Engineer: The target is a bacterial PepSY domain-containing protein: MSDSDTSSDNKVTRSNVIDKVEAYEGHPLDTDTYTFKEPEQNEDGDWGFSILDKEGNLEGSYIVTSDGEVTKYDENGGEIE
The starting antibody Fv, numbered sequentially along each chain, is: VH: QVQLQESGPGLVAPSQSLSITCTVSGFSLTYSDVNWVRQPPGKGLEWLGMISRNDSEDYNSALKSRLSISKDNSKSQVFLKMNSLHTDDTARYYCARVYPRQKRYWGQGTTVTVSS VL: DIVLTQSPASLSASVGETVTITCRASGNVKNFAAWYQQKQGKSPQLLVYYTSKLGDGVPSRFSGSGSGTQYSLKINSLQPDDFGSYYCQHTYSYPTTFGGGTKLEIK

Analyst: Every structure and outcome here is a computer prediction, with nothing measured in a lab.

Engineer: VL Phe32 lies against target Glu22, Gly26, His27 and Pro28, and VL Thr91 hydrogen-bonds to the Gly26 backbone. Do Phe32→Gln and Thr91→Phe make a better or worse binder?

Analyst: A worse one, as predicted, with no reliable placement on the target. Losing either the aromatic face or the hydroxyl could be responsible.

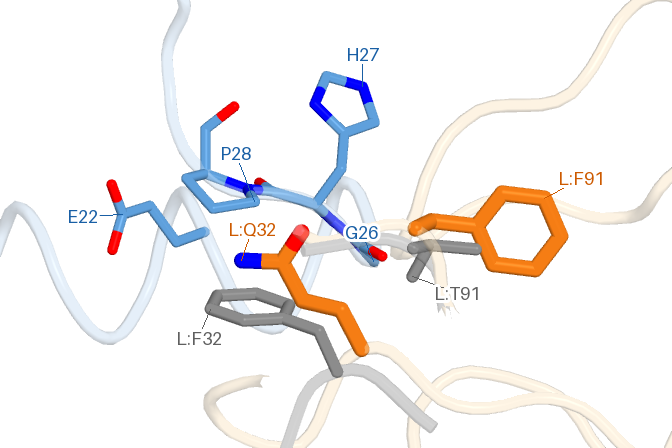
VL Phe32→Gln and Thr91→Phe overlaid on the earlier pose, with old side chains gray, new ones orange, and target Glu22, Gly26, His27 and Pro28 blue. Only one of the repeated predictions is pictured each time, with dashes for its possible hydrogen bonds; the description keeps to bonds found in a majority of the models.

Engineer: VH Arg53 forms a salt bridge with target Glu59, and VL Tyr92 rests on target Pro28. Do Arg53→Gly and Tyr92→Lys improve affinity?

Analyst: No, predicted affinity drops, and the pose is uncertain. The likely costs are the charge pair and the ring against proline.

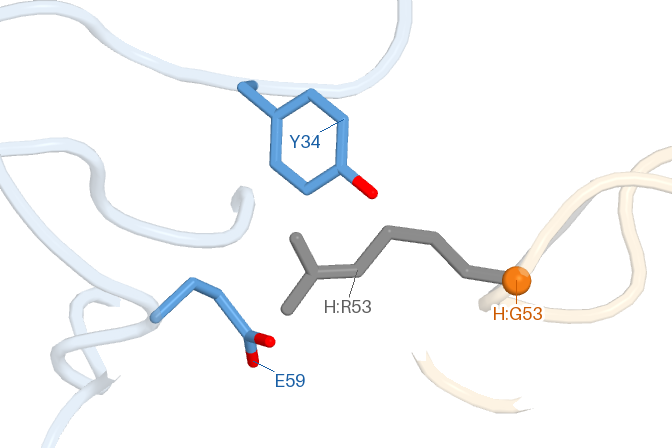
VH Arg53→Gly beside target Tyr34 and Glu59.

Engineer: Tighter or looser if VH Arg53→Gly comes with VL Ser52→Lys, at a position without steady target contact?

Analyst: Looser in the prediction, again without a clear pose. The shared replacement suggests the salt bridge matters, though neither mutant isolates it.

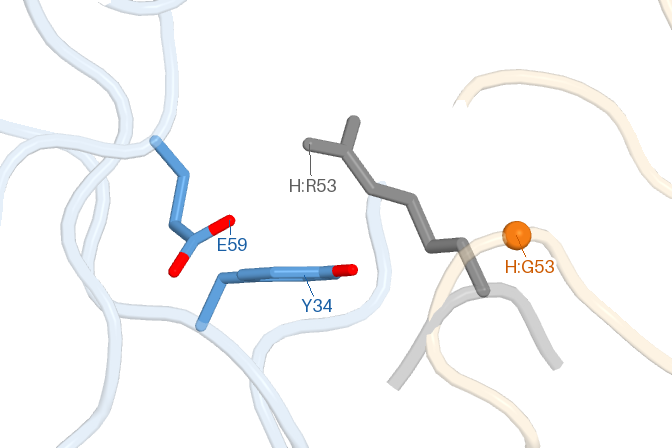
VH Arg53→Gly near target Tyr34 and Glu59.

Engineer: VH Tyr31 touches target Asp74 and hydrogen-bonds to Glu75. Better or worse with Tyr31→Phe plus VL Ser52→Gly?

Analyst: Predicted binding is worse, and no dependable pose emerges. Phenylalanine lacks the bonding hydroxyl, while glycine may loosen the VL loop.

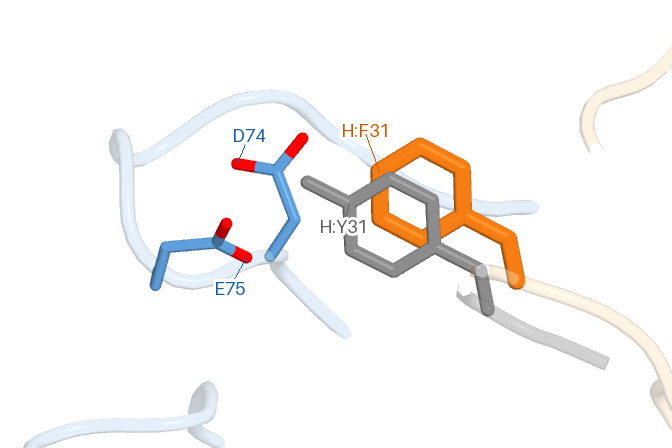
VH Tyr31→Phe beside target Asp74 and Glu75.

Engineer: VH Asn54, in CDR-H2, hydrogen-bonds to target Tyr34. Does Asn54→Arg improve affinity?

Analyst: No, expected affinity is steady, so it is not kept. Arg54 lies against Tyr34 and takes over the target Glu59 salt bridge from VH Arg53, probably an even trade.

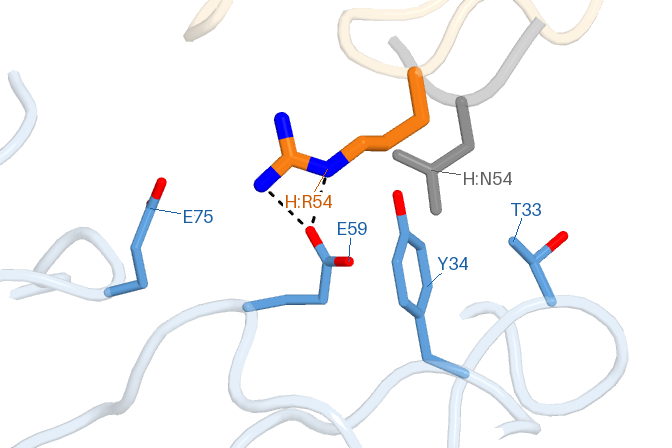
VH Asn54→Arg among target Thr33, Tyr34, Glu59 and Glu75.

Engineer: Tighter or looser after VL Thr91→Val alone, where threonine bonds to the target Gly26 backbone?

Analyst: Looser, as modelled, with no settled pose. Valine is about the same size but has no hydroxyl, which points to that hydrogen bond.

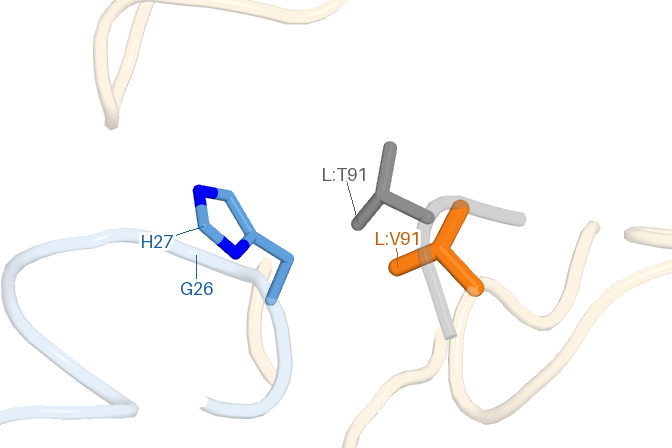
VL Thr91→Val beside target Gly26 and His27.

Engineer: VL Tyr50 covers target Ala23, while VH Gln102 has no lasting contact. Better or worse with Tyr50→Ala and Gln102→Tyr?

Analyst: A worse predicted binder, lacking a reliable pose. Alanine may leave Ala23 uncovered, or the added tyrosine may disturb CDR-H3.

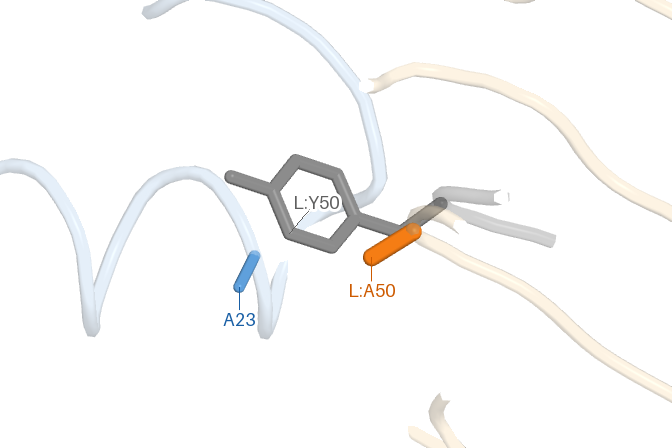
VL Tyr50→Ala beside target Ala23.

Engineer: Does affinity improve with VL Tyr50→Asp and Thr91→Ala, at the contacts with target Ala23 and Gly26?

Analyst: No, computed affinity falls, and placement is uncertain. The ring and the bonding hydroxyl both go, and this acidic target may repel aspartate.

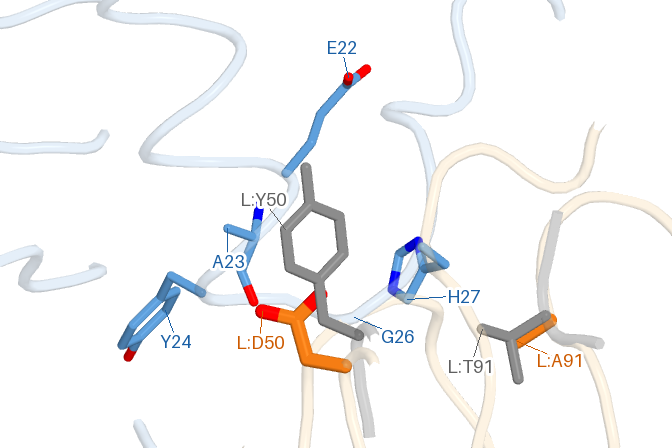
VL Tyr50→Asp and Thr91→Ala overlaid on the earlier pose, near target Glu22, Ala23, Tyr24, Gly26 and His27.

Engineer: VH Arg101 leans on target Tyr24 and hydrogen-bonds to it. Tighter or looser after Arg101→Trp with VL Ser52→Ala?

Analyst: Looser, by prediction, with no convincing pose. A rigid indole may fit poorly where a flexible cation sits, though the alanine could contribute.

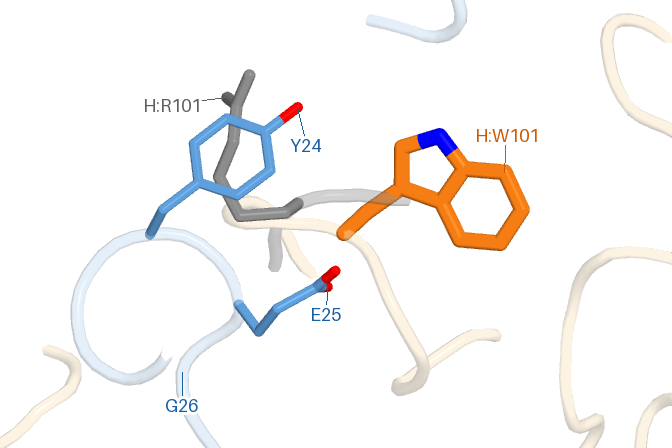
VH Arg101→Trp beside target Tyr24, Glu25 and Gly26.

Engineer: VH Tyr99 sits against target His27, and VL Lys30 has no stable contact. Better or worse with Tyr99→Pro and Lys30→Arg?

Analyst: A better predicted binder, which becomes the working design. Neither new residue steadily touches the target, so contacts don't explain the gain. Proline might favor a useful CDR-H3 shape.

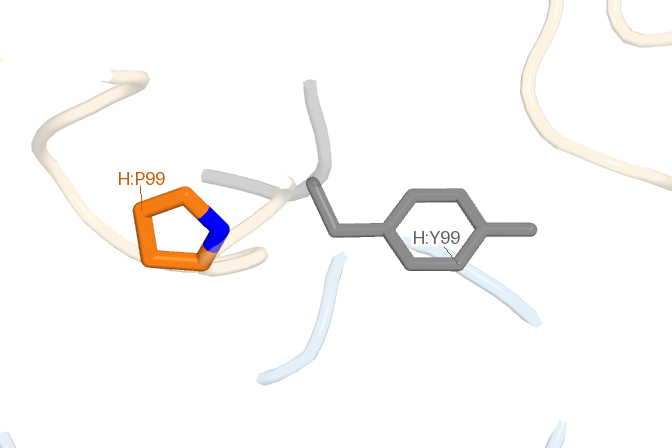
VH Tyr99→Pro, with the earlier binder overlaid on the mutant's pose.

Engineer: Does VH Tyr31→Lys, at the contact with target Asp74 and Glu75, improve affinity?

Analyst: No, modelled affinity holds steady, and tyrosine stays. Lysine still touches Asp74 and forms a salt bridge with Glu75, apparently compensating for the hydrogen bond.

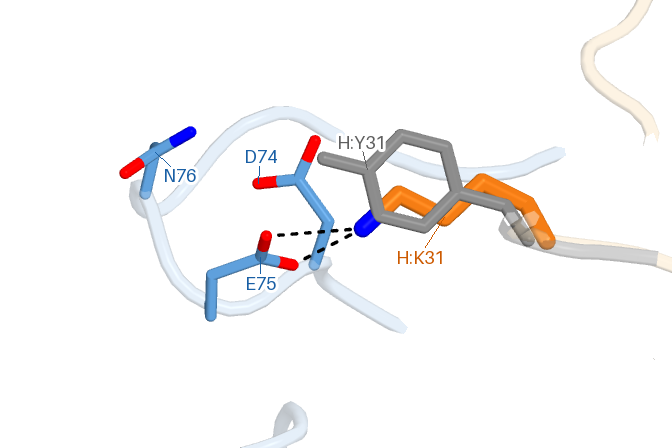
VH Tyr31→Lys beside target Asp74, Glu75 and Asn76.

Engineer: VH Asn54 now touches and bonds to target Tyr34, as VH Arg101 does with target Tyr24 and Glu81. Tighter or looser after Asn54→Trp and Arg101→Ile?

Analyst: Looser, as computed. Tryptophan keeps the Tyr34 contacts, but isoleucine shifts to target Glu25 and Gly26, leaving Tyr24 to VH Pro100. Losing Arg101's hydrogen bonds and the VH Arg53 salt bridge plausibly explains the drop.

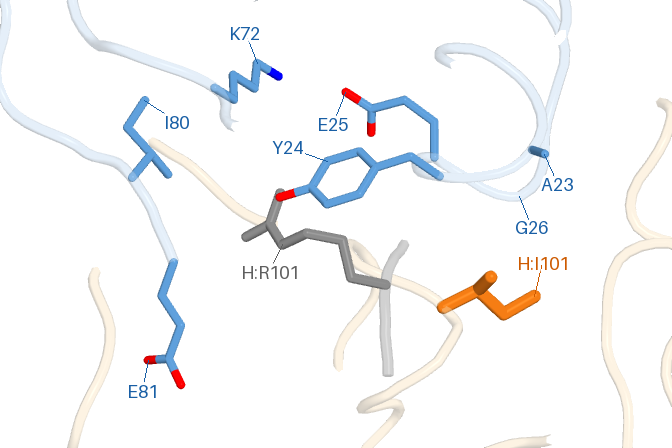
VH Arg101→Ile among target Tyr24, Glu25, Gly26 and Glu81.

Engineer: Better or worse with VH Arg101→Lys at that site, plus VL Thr96→Tyr, where threonine makes no regular contact?

Analyst: Predicted binding is better, and both are kept. Lys101 lies against target Tyr24 with a backbone-to-backbone hydrogen bond, and Tyr96 grazes target His27. VH Arg97 gains a bond to the target Glu81 backbone, while VH Tyr31 loses its bond to Glu75. Retaining a flexible cation may suit this acidic patch, but either replacement could supply the gain.

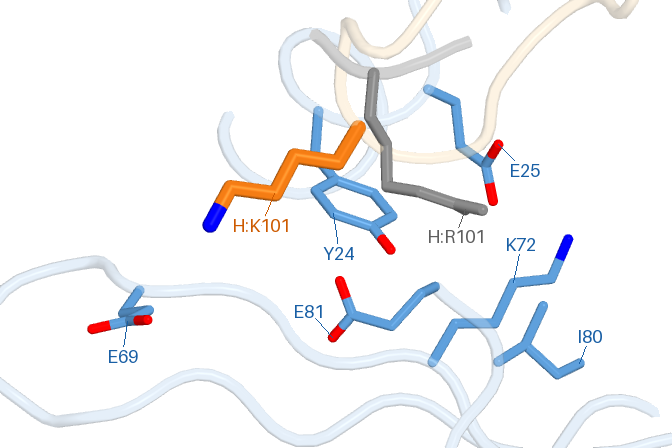
VH Arg101→Lys among target Tyr24, Glu25, Glu69 and Glu81.

Engineer: VH Arg104 only brushes target Gly26. Does Arg104→Ser improve affinity?

Analyst: Yes, predicted affinity improves, and serine joins the working design. It has no steady contact itself, but VH Arg97 forms a salt bridge with target Glu81, VH Pro99 meets Gly26, and VH Tyr31 regains its bond to target Glu75. Removing bulk probably lets neighbors settle.

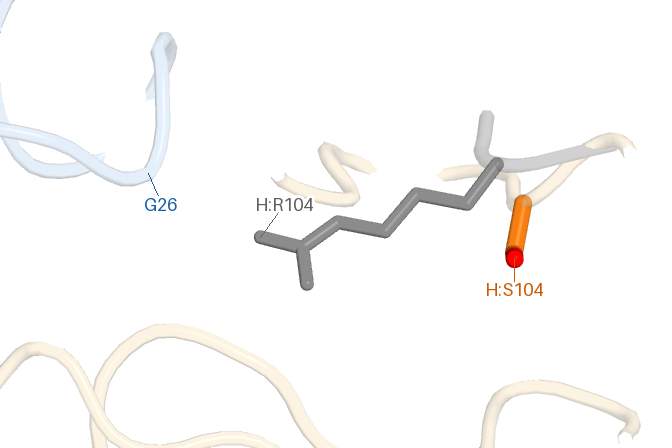
VH Arg104→Ser beside target Gly26.

Engineer: VH Tyr31 now contacts target Asp74, Glu75 and Ile80, and VH Pro100 skims target Glu25 and Gly26. Tighter or looser after Tyr31→Phe and Pro100→Ser?

Analyst: Far looser in the prediction. Phenylalanine keeps Asp74 and Ile80 but loses Glu75, and serine only grazes Glu25. VH Pro99 leaves Gly26, although VH Lys101 reaches target Glu81. The missing hydroxyl and a floppier loop could both matter.

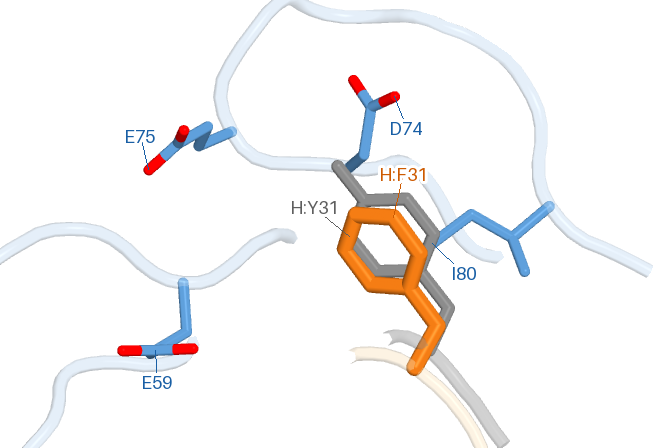
VH Tyr31→Phe among target Glu59, Asp74, Glu75 and Ile80.

Engineer: VL framework residue Tyr49 lightly touches target Ala23, as VL Tyr96 does target His27. Better or worse with Tyr49→His and Tyr96→Asp?

Analyst: Neither; predicted binding is comparable, so the working design stands. His49 hydrogen-bonds to the Ala23 backbone and Asp96 to His27, which VL Thr91 and Tyr94 also engage. Lost interactions at VH Tyr31, Arg97 and Pro99 seem to offset these gains.

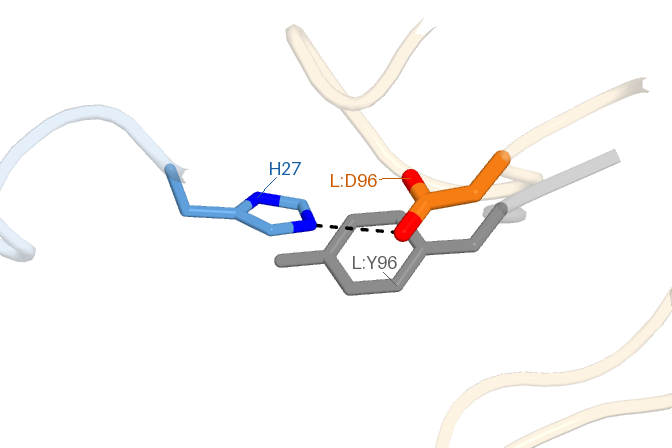
VL Tyr96→Asp beside target His27.

Engineer: VH Gln102 still lacks a steady contact, and VL Lys53 just reaches target Ala23. Do Gln102→Gly and Lys53→Leu improve affinity?

Analyst: Yes, computed affinity rises, and both carry forward. Their own contacts hardly change, but VH Pro100 settles against target Tyr24, Glu25 and Glu81, while VH Pro99 leaves target Gly26 and His27, and VH Lys101 leaves Glu25. Glycine may let CDR-H3 reseat, though leucine's share is unknown.

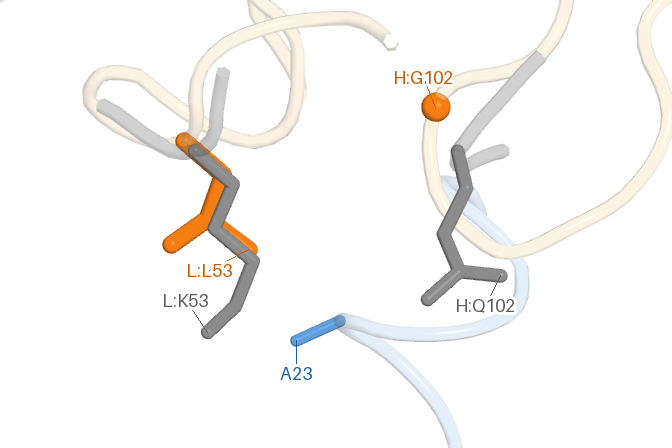
VL Lys53→Leu and VH Gln102→Gly, shown with target Ala23.

Engineer: Tighter or looser after VH Pro100→Tyr at that patch, with VL Tyr49→Leu, where tyrosine brushes target Ala23 and Tyr24?

Analyst: Far looser, as modelled. Tyr100 keeps target Tyr24 and Glu81, loses Glu25, and touches Lys72, bonding to its backbone. Leu49 meets target Gly26. The new contacts don't explain so large a drop, but proline's constraint on the loop may be missed.

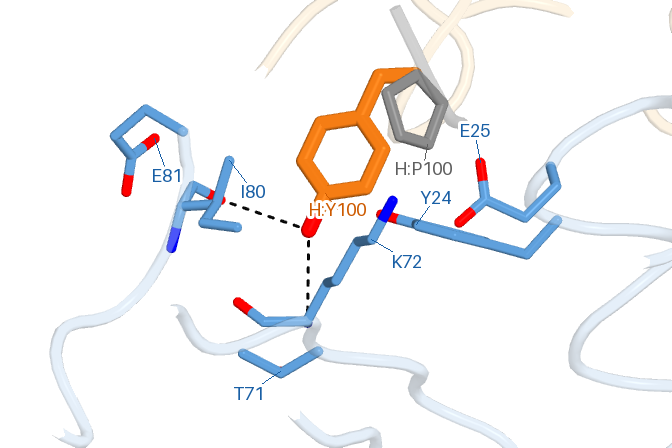
VH Pro100→Tyr among target Tyr24, Glu25, Lys72 and Glu81.

Engineer: Which design is best overall?

Analyst: The one with VH Tyr99→Pro, Arg101→Lys, Gln102→Gly and Arg104→Ser, plus VL Lys30→Arg, Lys53→Leu and Thr96→Tyr. It is predicted to bind far better than the start, with moderate confidence in its interface: VH: QVQLQESGPGLVAPSQSLSITCTVSGFSLTYSDVNWVRQPPGKGLEWLGMISRNDSEDYNSALKSRLSISKDNSKSQVFLKMNSLHTDDTARYYCARVPPKGKSYWGQGTTVTVSS VL: DIVLTQSPASLSASVGETVTITCRASGNVRNFAAWYQQKQGKSPQLLVYYTSLLGDGVPSRFSGSGSGTQYSLKINSLQPDDFGSYYCQHTYSYPYTFGGGTKLEIK

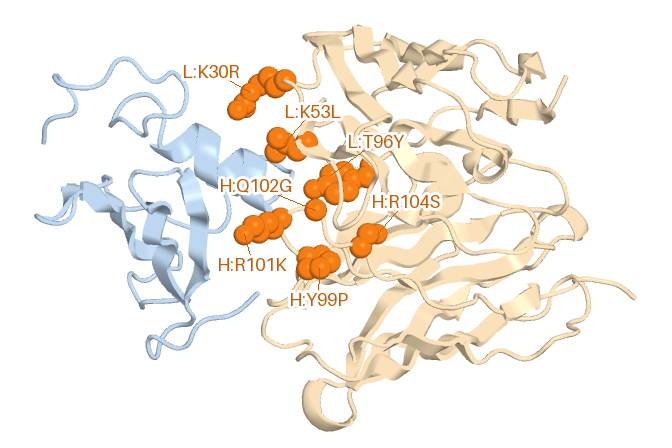
The final complex, with the target pale blue, the binder pale orange and replaced side chains as orange spheres.

Engineer: What does this target want from a binder?

Analyst: The predictions favor aromatic rings at VL 32, 50 and 92 over the target's stretch from Glu22 to Pro28, and the VL Thr91 hydroxyl for the Gly26 backbone. They favor cations facing target glutamates: in the final model, VH Arg53 pairs with Glu59, VH Lys101 with Glu69 and VL Arg30 with Glu22. VH 31 accepts tyrosine or lysine beside target Asp74. CDR-H3 fares best with Pro100 against target Tyr24, Glu25 and Glu81, a small residue at 104, and possibly Pro99 and Gly102 shaping the loop.

They disfavor losing the VL Thr91 hydroxyl. On evidence from paired replacements only, they also disfavor removing those VL rings, VH Arg53 or VH Pro100, and placing phenylalanine at VH 31 or a hydrophobic residue at VH 101.